# Side-chain requirements for a minibinder against a rhodanese-like domain-containing protein

This site on a rhodanese-like domain-containing protein mixes nonpolar side chains with charges of both signs, spread over helices and loops. A binder has to cover the nonpolar surface while leaving the neighboring charged groups either solvated or suitably paired. The binder examined here is a helical minibinder of 76 residues. All structures and binding outcomes are computed, and none is measured.

Target sequence: MADIVSASDLKAKIDAGEDFVLLNALGAEQFAQMHIPGSVNIPTDEVGKRAEKEIPEKNKLIVTYCASELCKASPQAASTLESMGYTNVKEFKGGLKGWEGAGYKLEGTDAS

Starting binder sequence: MSEKVKRMIKEIVERLPGEELREEFIELVKLYRKYSHKGSEESRRMARKIRRKLLLYYEVEPEELQELLREVEKEN

Folding the sequences together gives this model.
């Protein structure tokens, strides 16, 4: 199981400009509608075929997230990444809901 | 809200883990009701945003949510 990142920890990393991958595991339409600033999108079912090309460094910090703490896409994406040899995978369990609930801004066509 | 809508809400929220999520779901449904009856394009846009949050944040089956919101729209 991947380690957990809180909303405030994630916000601090983004604000500091840390070099990490913030991975939105939702479908492309959901990503376009709402996502955390600085996110890249690889839907969970596509992680196996896209991750090595798009995230070539296996020791890169990757933080996965999806819609809410009820959403399975993020833990599944994290598990897939770990099975592929990625060594620094964490989850933001709160997802879009937790980010918005903490008062932080989302991006996308439905963000405003 | 009608007794039918209250029963439908109860069935959905009983599956949510914890009272905080249940209360949040209920408050969003009330907010949906408020905007779905106003008739302006701004209100319709707000109702659509709320519907997407209800679907996405709470893992509710799409058909079940559609049925609930249809019943909510009939009320005033």
């Amino acid at each position: 199981m991947a380690d957990i990142v809180s909303a405030s920890d994630l916000k601090a990393k983004i604000d500091a400009g840390e070099d990490f991958v913030l991975l939105n595991a939702l479908g492309a339409e959901q990503f376009a509608q709402m996502h955390i600033p600085g996110s890249v999108n690889i839907p969970t079912d596509e992680v196996g075929k896209r991750a090595e090309k798009e995230i070539p460094e296996k020791n890169k910090l990757i933080v996965t997230y999806c819609a809410s703490e009820l959403c399975k896409a993020s833990p599944q994406a994290a598990s897939t990444l770990e099975s592929m040899g990625y060594t620094n995978v964490k989850e933001f369990k709160g997802g879009l809901k937790g980010w918005e609930g903490a008062g932080y801004k989302l991006e996308g066509t439905d963000a405003s | 809200m009608s007794e039918k809508v209250k029963r439908m809400i109860k069935e959905i929220v009983e599956r949510l883990p914890g009272e905080e999520l249940r209360e949040e779901f209920i408050e969003l449904v009330k907010l949906y009701r408020k905007y779905s009856h106003k008739g302006s394009e701004e209100s319709r846009r707000m109702a659509r945003k709320i519907r997407r949050k209800l679907l996405l944040y709470y893992e509710v089956e799409p058909e079940e949510l559609q049925e609930l919101l249809r019943e909510v729209e009939k009320e005033n």

In the starting model, binder helix 3 presents Lys49, Arg52, Lys53, Leu56, Tyr57 and Tyr58 to the target. Helix 2 contributes Leu21 and Glu24, and loops contribute Pro17 and Glu59. Each candidate is made from the current lead, the best design up to that point, and all changes are in the binder.

## The target's Leu70 loop and the surrounding charges

Candidate 1, Glu24Ile + Tyr58Glu + Glu59Ala, is a far poorer predicted binder than the starting design. Originally, target Lys97 forms a salt bridge with binder Glu24 and lies against Tyr58, while binder Glu59 rests on target Leu70. The variant has no reliable modelled placement. Depriving the lysine of both its original charge partner and its aromatic neighbor is a plausible cause.

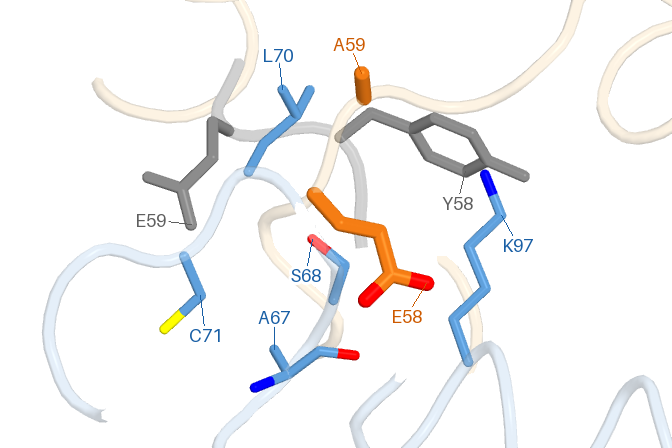
Tyr58Glu and Glu59Ala near target Leu70 and Lys97, with old side chains in gray, new ones in orange and target residues in blue. Dashes in these pictures mark polar contacts in a single prediction; the description keeps to bonds found in a majority of the models.

With Glu24Asp + Arg52Gln + Glu59Leu, candidate 2, predicted binding is essentially unchanged, and the starting design remains the current lead. The shorter Asp24 still pairs with target Lys97, and Leu59 keeps contact with target Leu70. Position 52 trades a salt bridge to target Asp110 for a hydrogen bond to target Gln33. These replacements appear tolerated, although opposing effects could cancel.

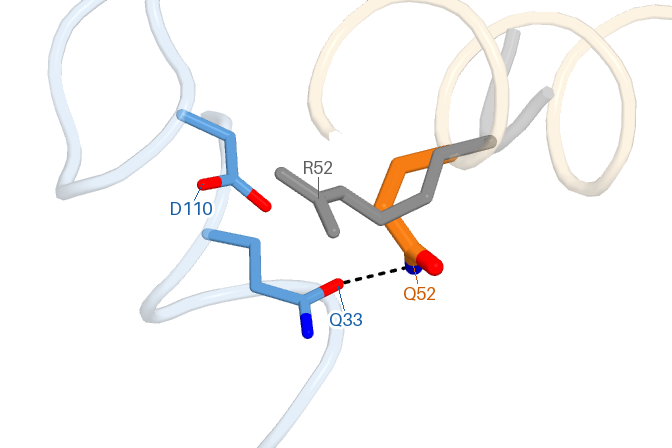
Arg52Gln with target Gln33 and Asp110.

Candidate 3, Leu56Asn + Tyr57Asn + Glu59Trp, is predicted to be strongly deleterious. In the current lead, Leu56 sits against target Gln30 and Ala67. Binder Tyr57 lies on target Leu96 and Lys97 and hydrogen-bonds to Glu100, with a backbone hydrogen bond to target Ser68. The variant cannot be positioned with confidence. Small, polar asparagines probably cover this surface poorly, though the bulky tryptophan may also interfere.

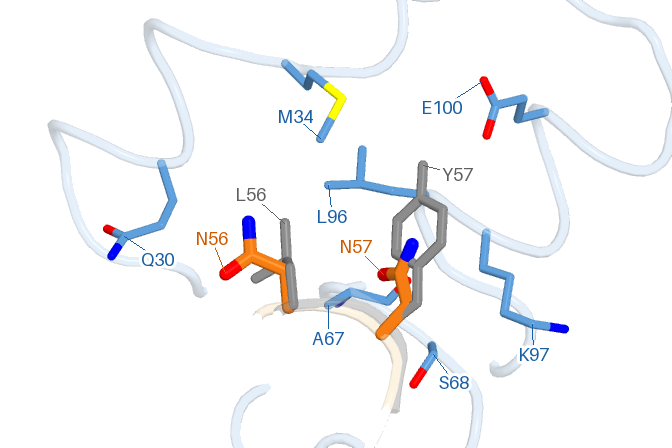
Tyr57Asn and Leu56Asn, overlaid on the earlier pose, with target Gln30, Ala67, Leu96, Lys97 and Glu100.

Candidate 4 carries Arg52Asp + Glu59Met + Gln66Asn, and predicted affinity increases. Met59 reaches target Cys71 as well as Leu70, a nonpolar patch that should suit a flexible thioether better than a carboxylate. Asp52 replaces the salt bridge to target Asp110 with a like-charge approach, and position 66, in helix 4, makes no persistent contact before or after. Methionine is thus the likeliest source of the gain, but it is not tested alone. All three changes enter the current lead.

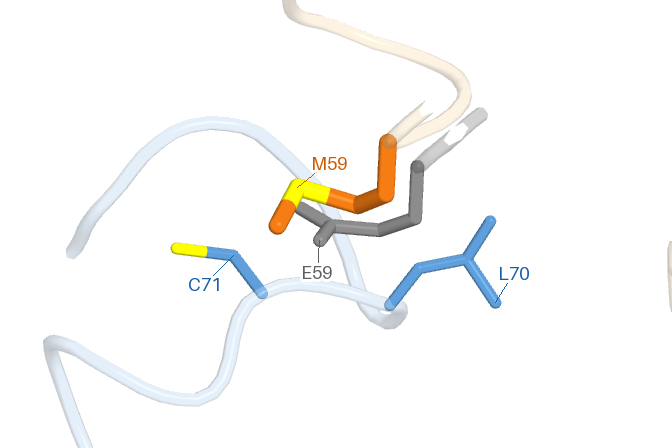
Glu59Met with target Leu70 and Cys71.

Leu16Ile + Leu21Ile + Asp52Arg, candidate 5, is computed to be unfavorable and is not retained. Loop position 16 only grazes target Leu70 with either side chain. Leu21 had brushed target Lys97, whereas Ile21 settles against target Glu69 and Leu70. Arg52 regains its salt bridge, but binder Lys49 loses its contact with target Asp110 and its hydrogen bond to the target Ser112 backbone. This mixture of gains and losses does not clearly explain the result.

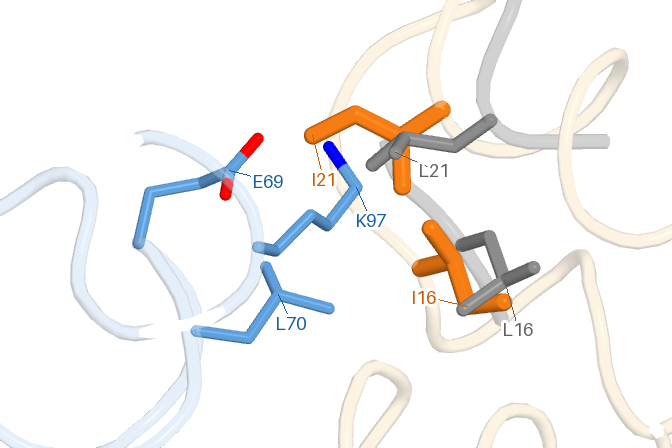
Leu21Ile and Leu16Ile with target Glu69, Leu70 and Lys97.

For candidate 6, Lys53Glu + Tyr57Glu + Met59Leu, predicted binding is greatly reduced. No dependable complex emerges. Binder Lys53 had formed a salt bridge with target Glu100, the same residue that accepts the Tyr57 hydrogen bond. Turning both partners into acids probably creates repulsion there, in addition to removing the aromatic ring.

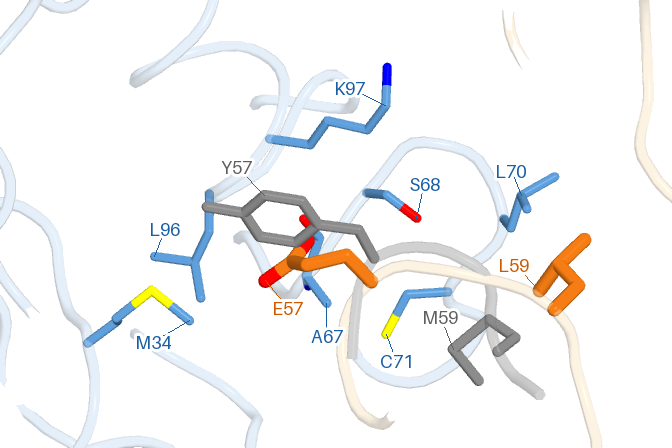
Tyr57Glu and Met59Leu, overlaid on the earlier pose, with target Leu70, Cys71, Leu96 and Lys97.

Candidate 7, Leu21Ile + Asp52Arg + Tyr58Phe, is a better predicted binder and becomes the current lead. Ile21 contacts target Leu70 and Lys97, Arg52 pairs with target Asp110 in place of a like charge, and Phe58 lies against target Lys97 as tyrosine did. The gain comes even though binder Met59 leaves target Cys71 and binder Glu24 approaches the acidic target Glu69. Candidate 5 shares the first two changes, so the difference points to removing the hydroxyl at 58, keeping Leu16, or both.

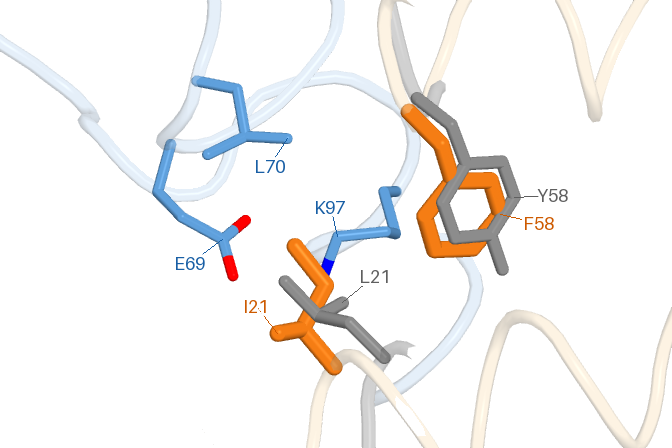
Leu21Ile and Tyr58Phe with target Glu69, Leu70 and Lys97.

## Binder helix 3 and its supporting helices

Candidate 8 introduces Arg22Lys + Arg33Lys + Leu54Ile, and predicted binding is improved. Positions 22 and 33 in helix 2 and position 54 in helix 3 have no lasting contact with the target in either form. Elsewhere, binder Tyr57 gains contact with target Met34, and Ile21 shifts from target Leu70 and Lys97 to Glu69. These conservative changes may adjust how the helices sit, but the contacts offer no direct explanation. All three are carried forward.

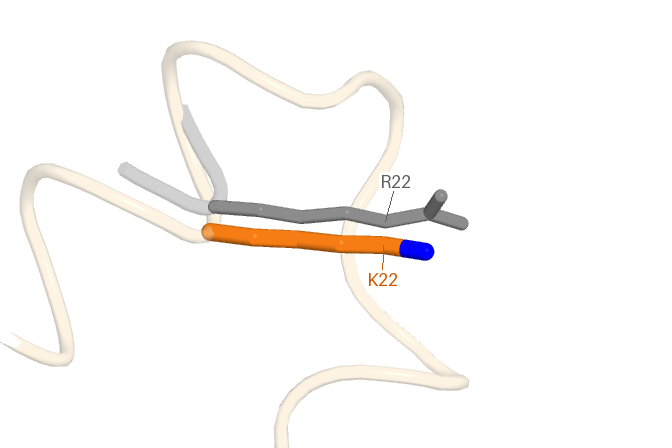
Arg22Lys, with no target residue near enough to be drawn.

Leu56Met + Phe58Asp + Met59Phe, candidate 9, is computed to be highly unfavorable. In the current lead, Leu56 fits against target Leu26, Gln30 and Ala67, while Phe58 and Met59 cover target Lys97 and Leu70, respectively. The variant's binding geometry is unresolved. As in candidate 1, an acid replaces the ring at 58, which suggests that covering the lysine's hydrocarbon chain matters more here than offering it another charge. The other changes could also contribute.

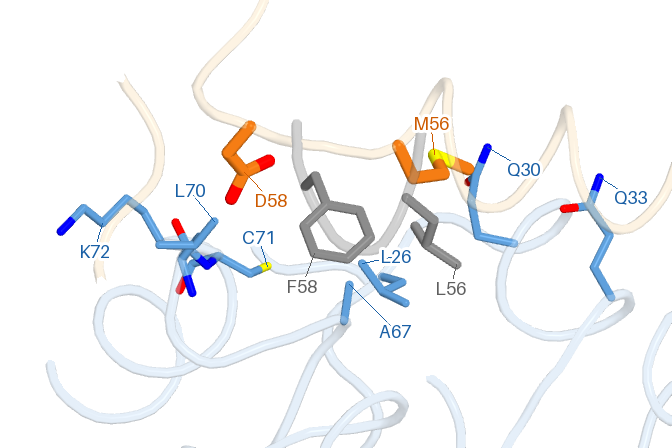
Leu56Met and Phe58Asp, overlaid on the earlier pose, with target Leu26, Gln30, Ala67 and Leu70.

With candidate 10, Glu24Arg + Leu56Lys + Phe58Leu, predicted affinity decreases sharply. No trustworthy pose is available, but the earlier contacts suggest several costs. Arg24 puts a positive charge where glutamate paired with target Lys97, Lys56 brings a charge toward the nonpolar target Leu26 and Ala67, and Leu58 offers less surface than the ring.

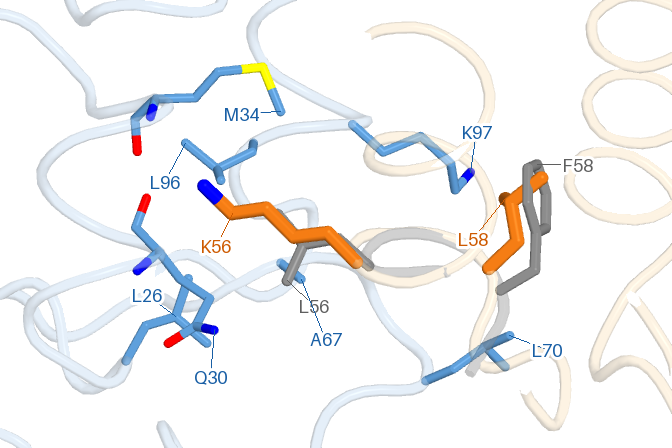
Leu56Lys and Phe58Leu, overlaid on the earlier pose, with target Leu26, Gln30, Ala67 and Lys97.

Candidate 11, Arg52Thr + Leu56Met + Tyr57His, is a much poorer predicted binder, and its placement is uncertain. Threonine cannot preserve the salt bridge to target Asp110, and methionine lacks leucine's branched shape. Histidine, smaller and more polar than tyrosine, may be unable to cover target Met34, Leu96 and Lys97 while reaching Glu100. Because position 52 has tolerated other residues, the changes at 56 and 57 are the stronger suspects.

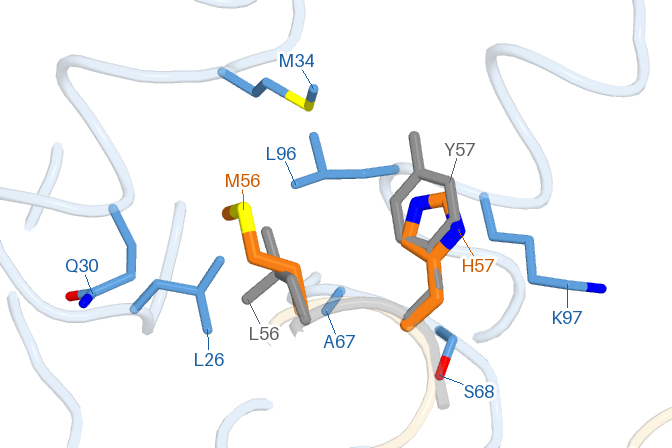
Tyr57His and Leu56Met with target Leu26, Met34, Ala67, Leu96 and Lys97.

Val5Ile + Tyr57Met + Lys74Glu, candidate 12, is predicted to be severely deleterious and yields no well-defined complex. Neither Val5 in helix 1 nor Lys74 in helix 4 regularly touches the target, so the loss of Tyr57 is the most direct explanation, although indirect effects remain possible. Methionine is hydrophobic but supplies neither a flat ring nor a donor for target Glu100.

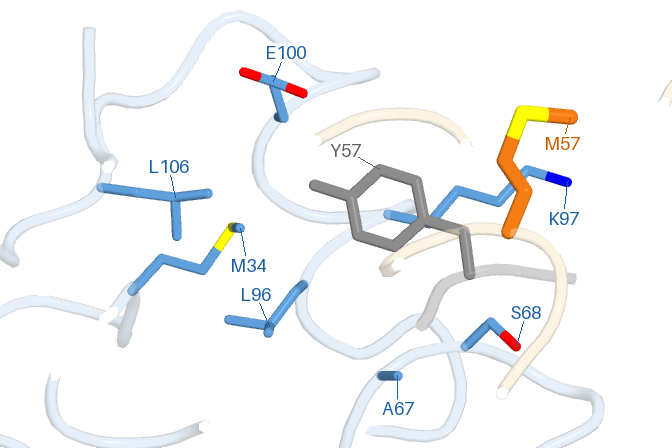
Tyr57Met with target Met34, Leu96, Lys97 and Glu100.

In candidate 13, Arg52Ala + Leu56Tyr + Phe58Val, predicted binding is markedly reduced. The new contacts cannot be assigned reliably. Tyrosine may be too large for the space that leucine occupies beside target Leu26, Gln30 and Ala67. Valine probably covers less of target Lys97, and alanine gives up the pairing with target Asp110.

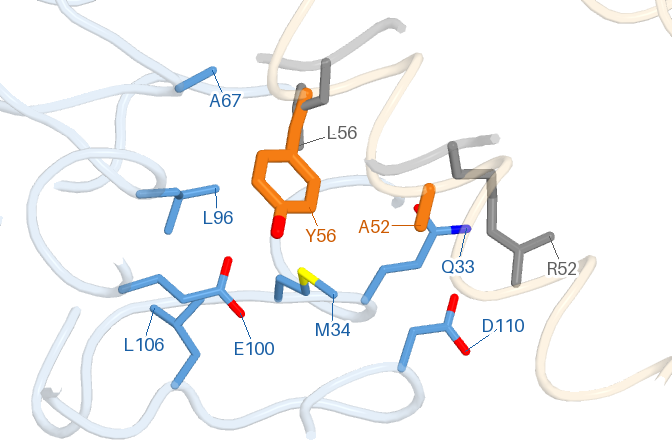
Leu56Tyr and Arg52Ala with target Gln33, Met34, Ala67 and Asp110.

Candidate 14, Arg52Gln + Leu56Asp + Phe58Ala, is computed to be very unfavorable, with no convincing bound arrangement. Gln52 appeared in the neutral candidate 2, which directs suspicion toward the other changes. Aspartate would be costly to desolvate against target Leu26 and Ala67, and alanine removes the ring that lay on target Lys97.

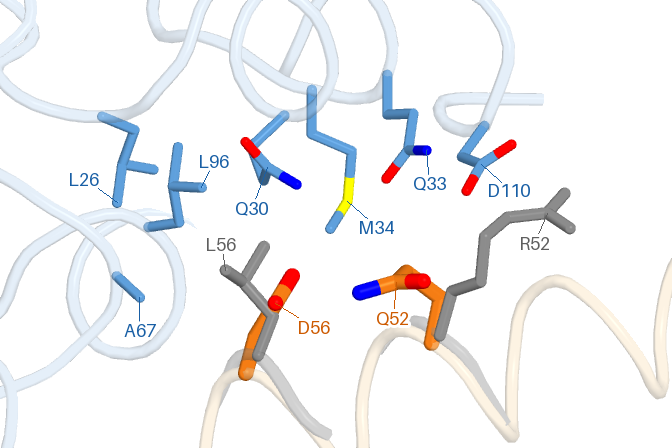
Leu56Asp and Arg52Gln, overlaid on the earlier pose, with target Leu26, Gln30, Ala67 and Asp110.

## The surface around target Glu100

For Lys49Asn + Lys53Arg + Tyr57Leu, candidate 15, predicted affinity decreases steeply. In the current lead, Lys49 leans on target Asp110, and Lys53 touches target Met34 while pairing with Glu100. The variant is not placed with any certainty. Arginine conserves the charge at 53, so leucine's lack of a ring and hydroxyl at 57 seems the likelier cause, perhaps compounded by the shorter side chain at 49.

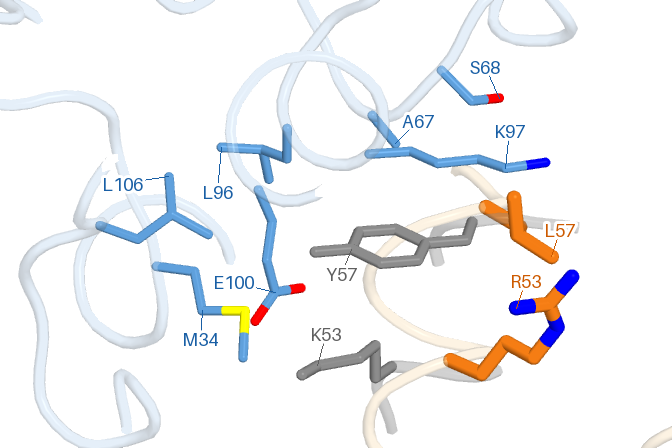
Tyr57Leu and Lys53Arg with target Met34, Leu96, Lys97 and Glu100.

Candidate 16, Leu16Ile + Glu24Asp + Tyr57Phe, is a poorer predicted binder. Phe57 keeps the backbone hydrogen bond to target Ser68 and still lies on Leu96 and Lys97, but loses target Met34 and the hydrogen bond to Glu100. Binder Leu56 also parts from target Leu26, while Ile21 regains target Leu70. Asp24 maintains the salt bridge, and Ile16 remains peripheral. The ring appears to preserve the binding mode, with the hydroxyl adding to it, though Leu16Ile also occurs in the unfavorable candidate 5 and may share the cost.

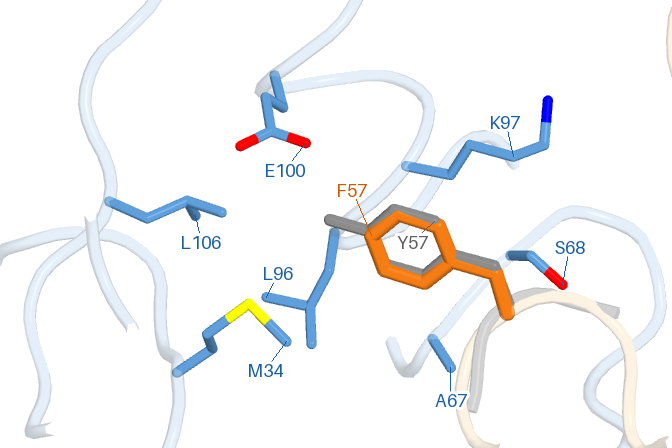
Tyr57Phe with target Met34, Ser68, Leu96, Lys97 and Glu100.

Leu16Arg + Arg52Lys + Tyr57Asp, candidate 17, is predicted to be strongly deleterious, and its orientation on the target is undetermined. Lys52 keeps a positive charge for target Asp110, while Arg16 introduces one near the nonpolar target Leu70. Asp57 removes the ring and would put an acid near target Glu100, probably the larger penalty.

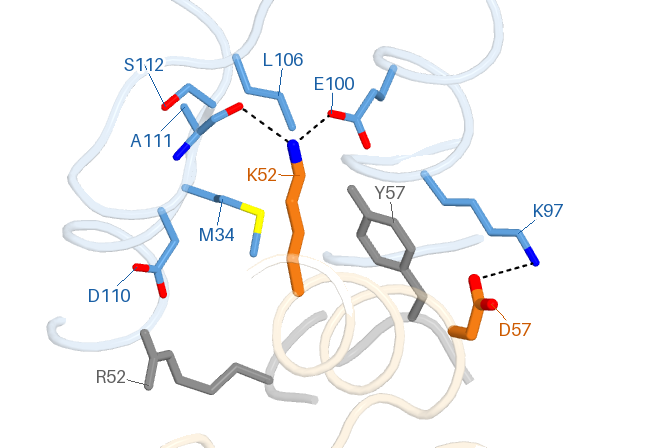
Tyr57Asp and Arg52Lys with target Met34, Lys97, Glu100 and Asp110.

## The interface as a whole

The best design overall is candidate 8, a far better predicted binder than the start, with a confidently modelled interface. It carries Leu21Ile + Arg22Lys + Arg33Lys + Leu54Ile + Tyr58Phe + Glu59Met + Gln66Asn, with position 52 returned to arginine.

Final binder sequence: MSEKVKRMIKEIVERLPGEEIKEEFIELVKLYKKYSHKGSEESRRMARKIRRKILLYFMVEPEELNELLREVEKEN

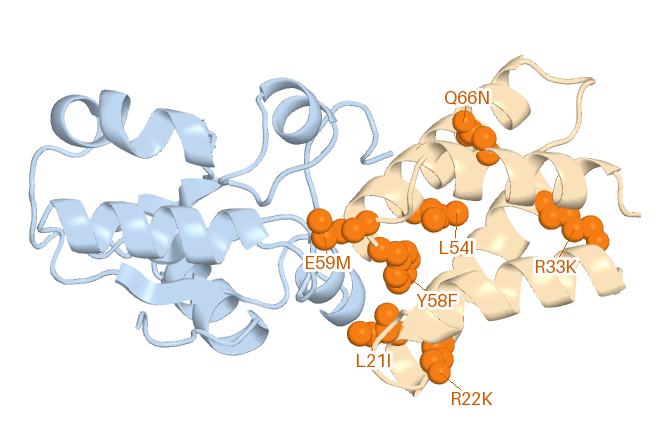
The final complex, with the target in pale blue, the binder in pale orange and side chains that differ from the start as orange spheres.

The predictions favor an interface centered on binder positions 56 to 58, although every preference is inferred from changes made in combination. Leucine suits position 56, against target Leu26, Gln30 and Ala67. Tyrosine suits 57, offering a ring for target Met34, Leu96 and Lys97 and a hydroxyl for Glu100. Position 58 favors an aromatic ring over target Lys97, with phenylalanine in the best design.

Around this center, the predictions favor methionine at 59 against target Leu70, an acid at 24 for target Lys97 and lysine at 53 for target Glu100. Arginine at 52 complements target Asp110 but appears replaceable, and conservative changes away from the interface may help. The combinations to avoid, on these predictions, are those that replace Leu56, remove the six-membered ring at 57 or 58, or reverse the charges facing target Lys97 and Glu100.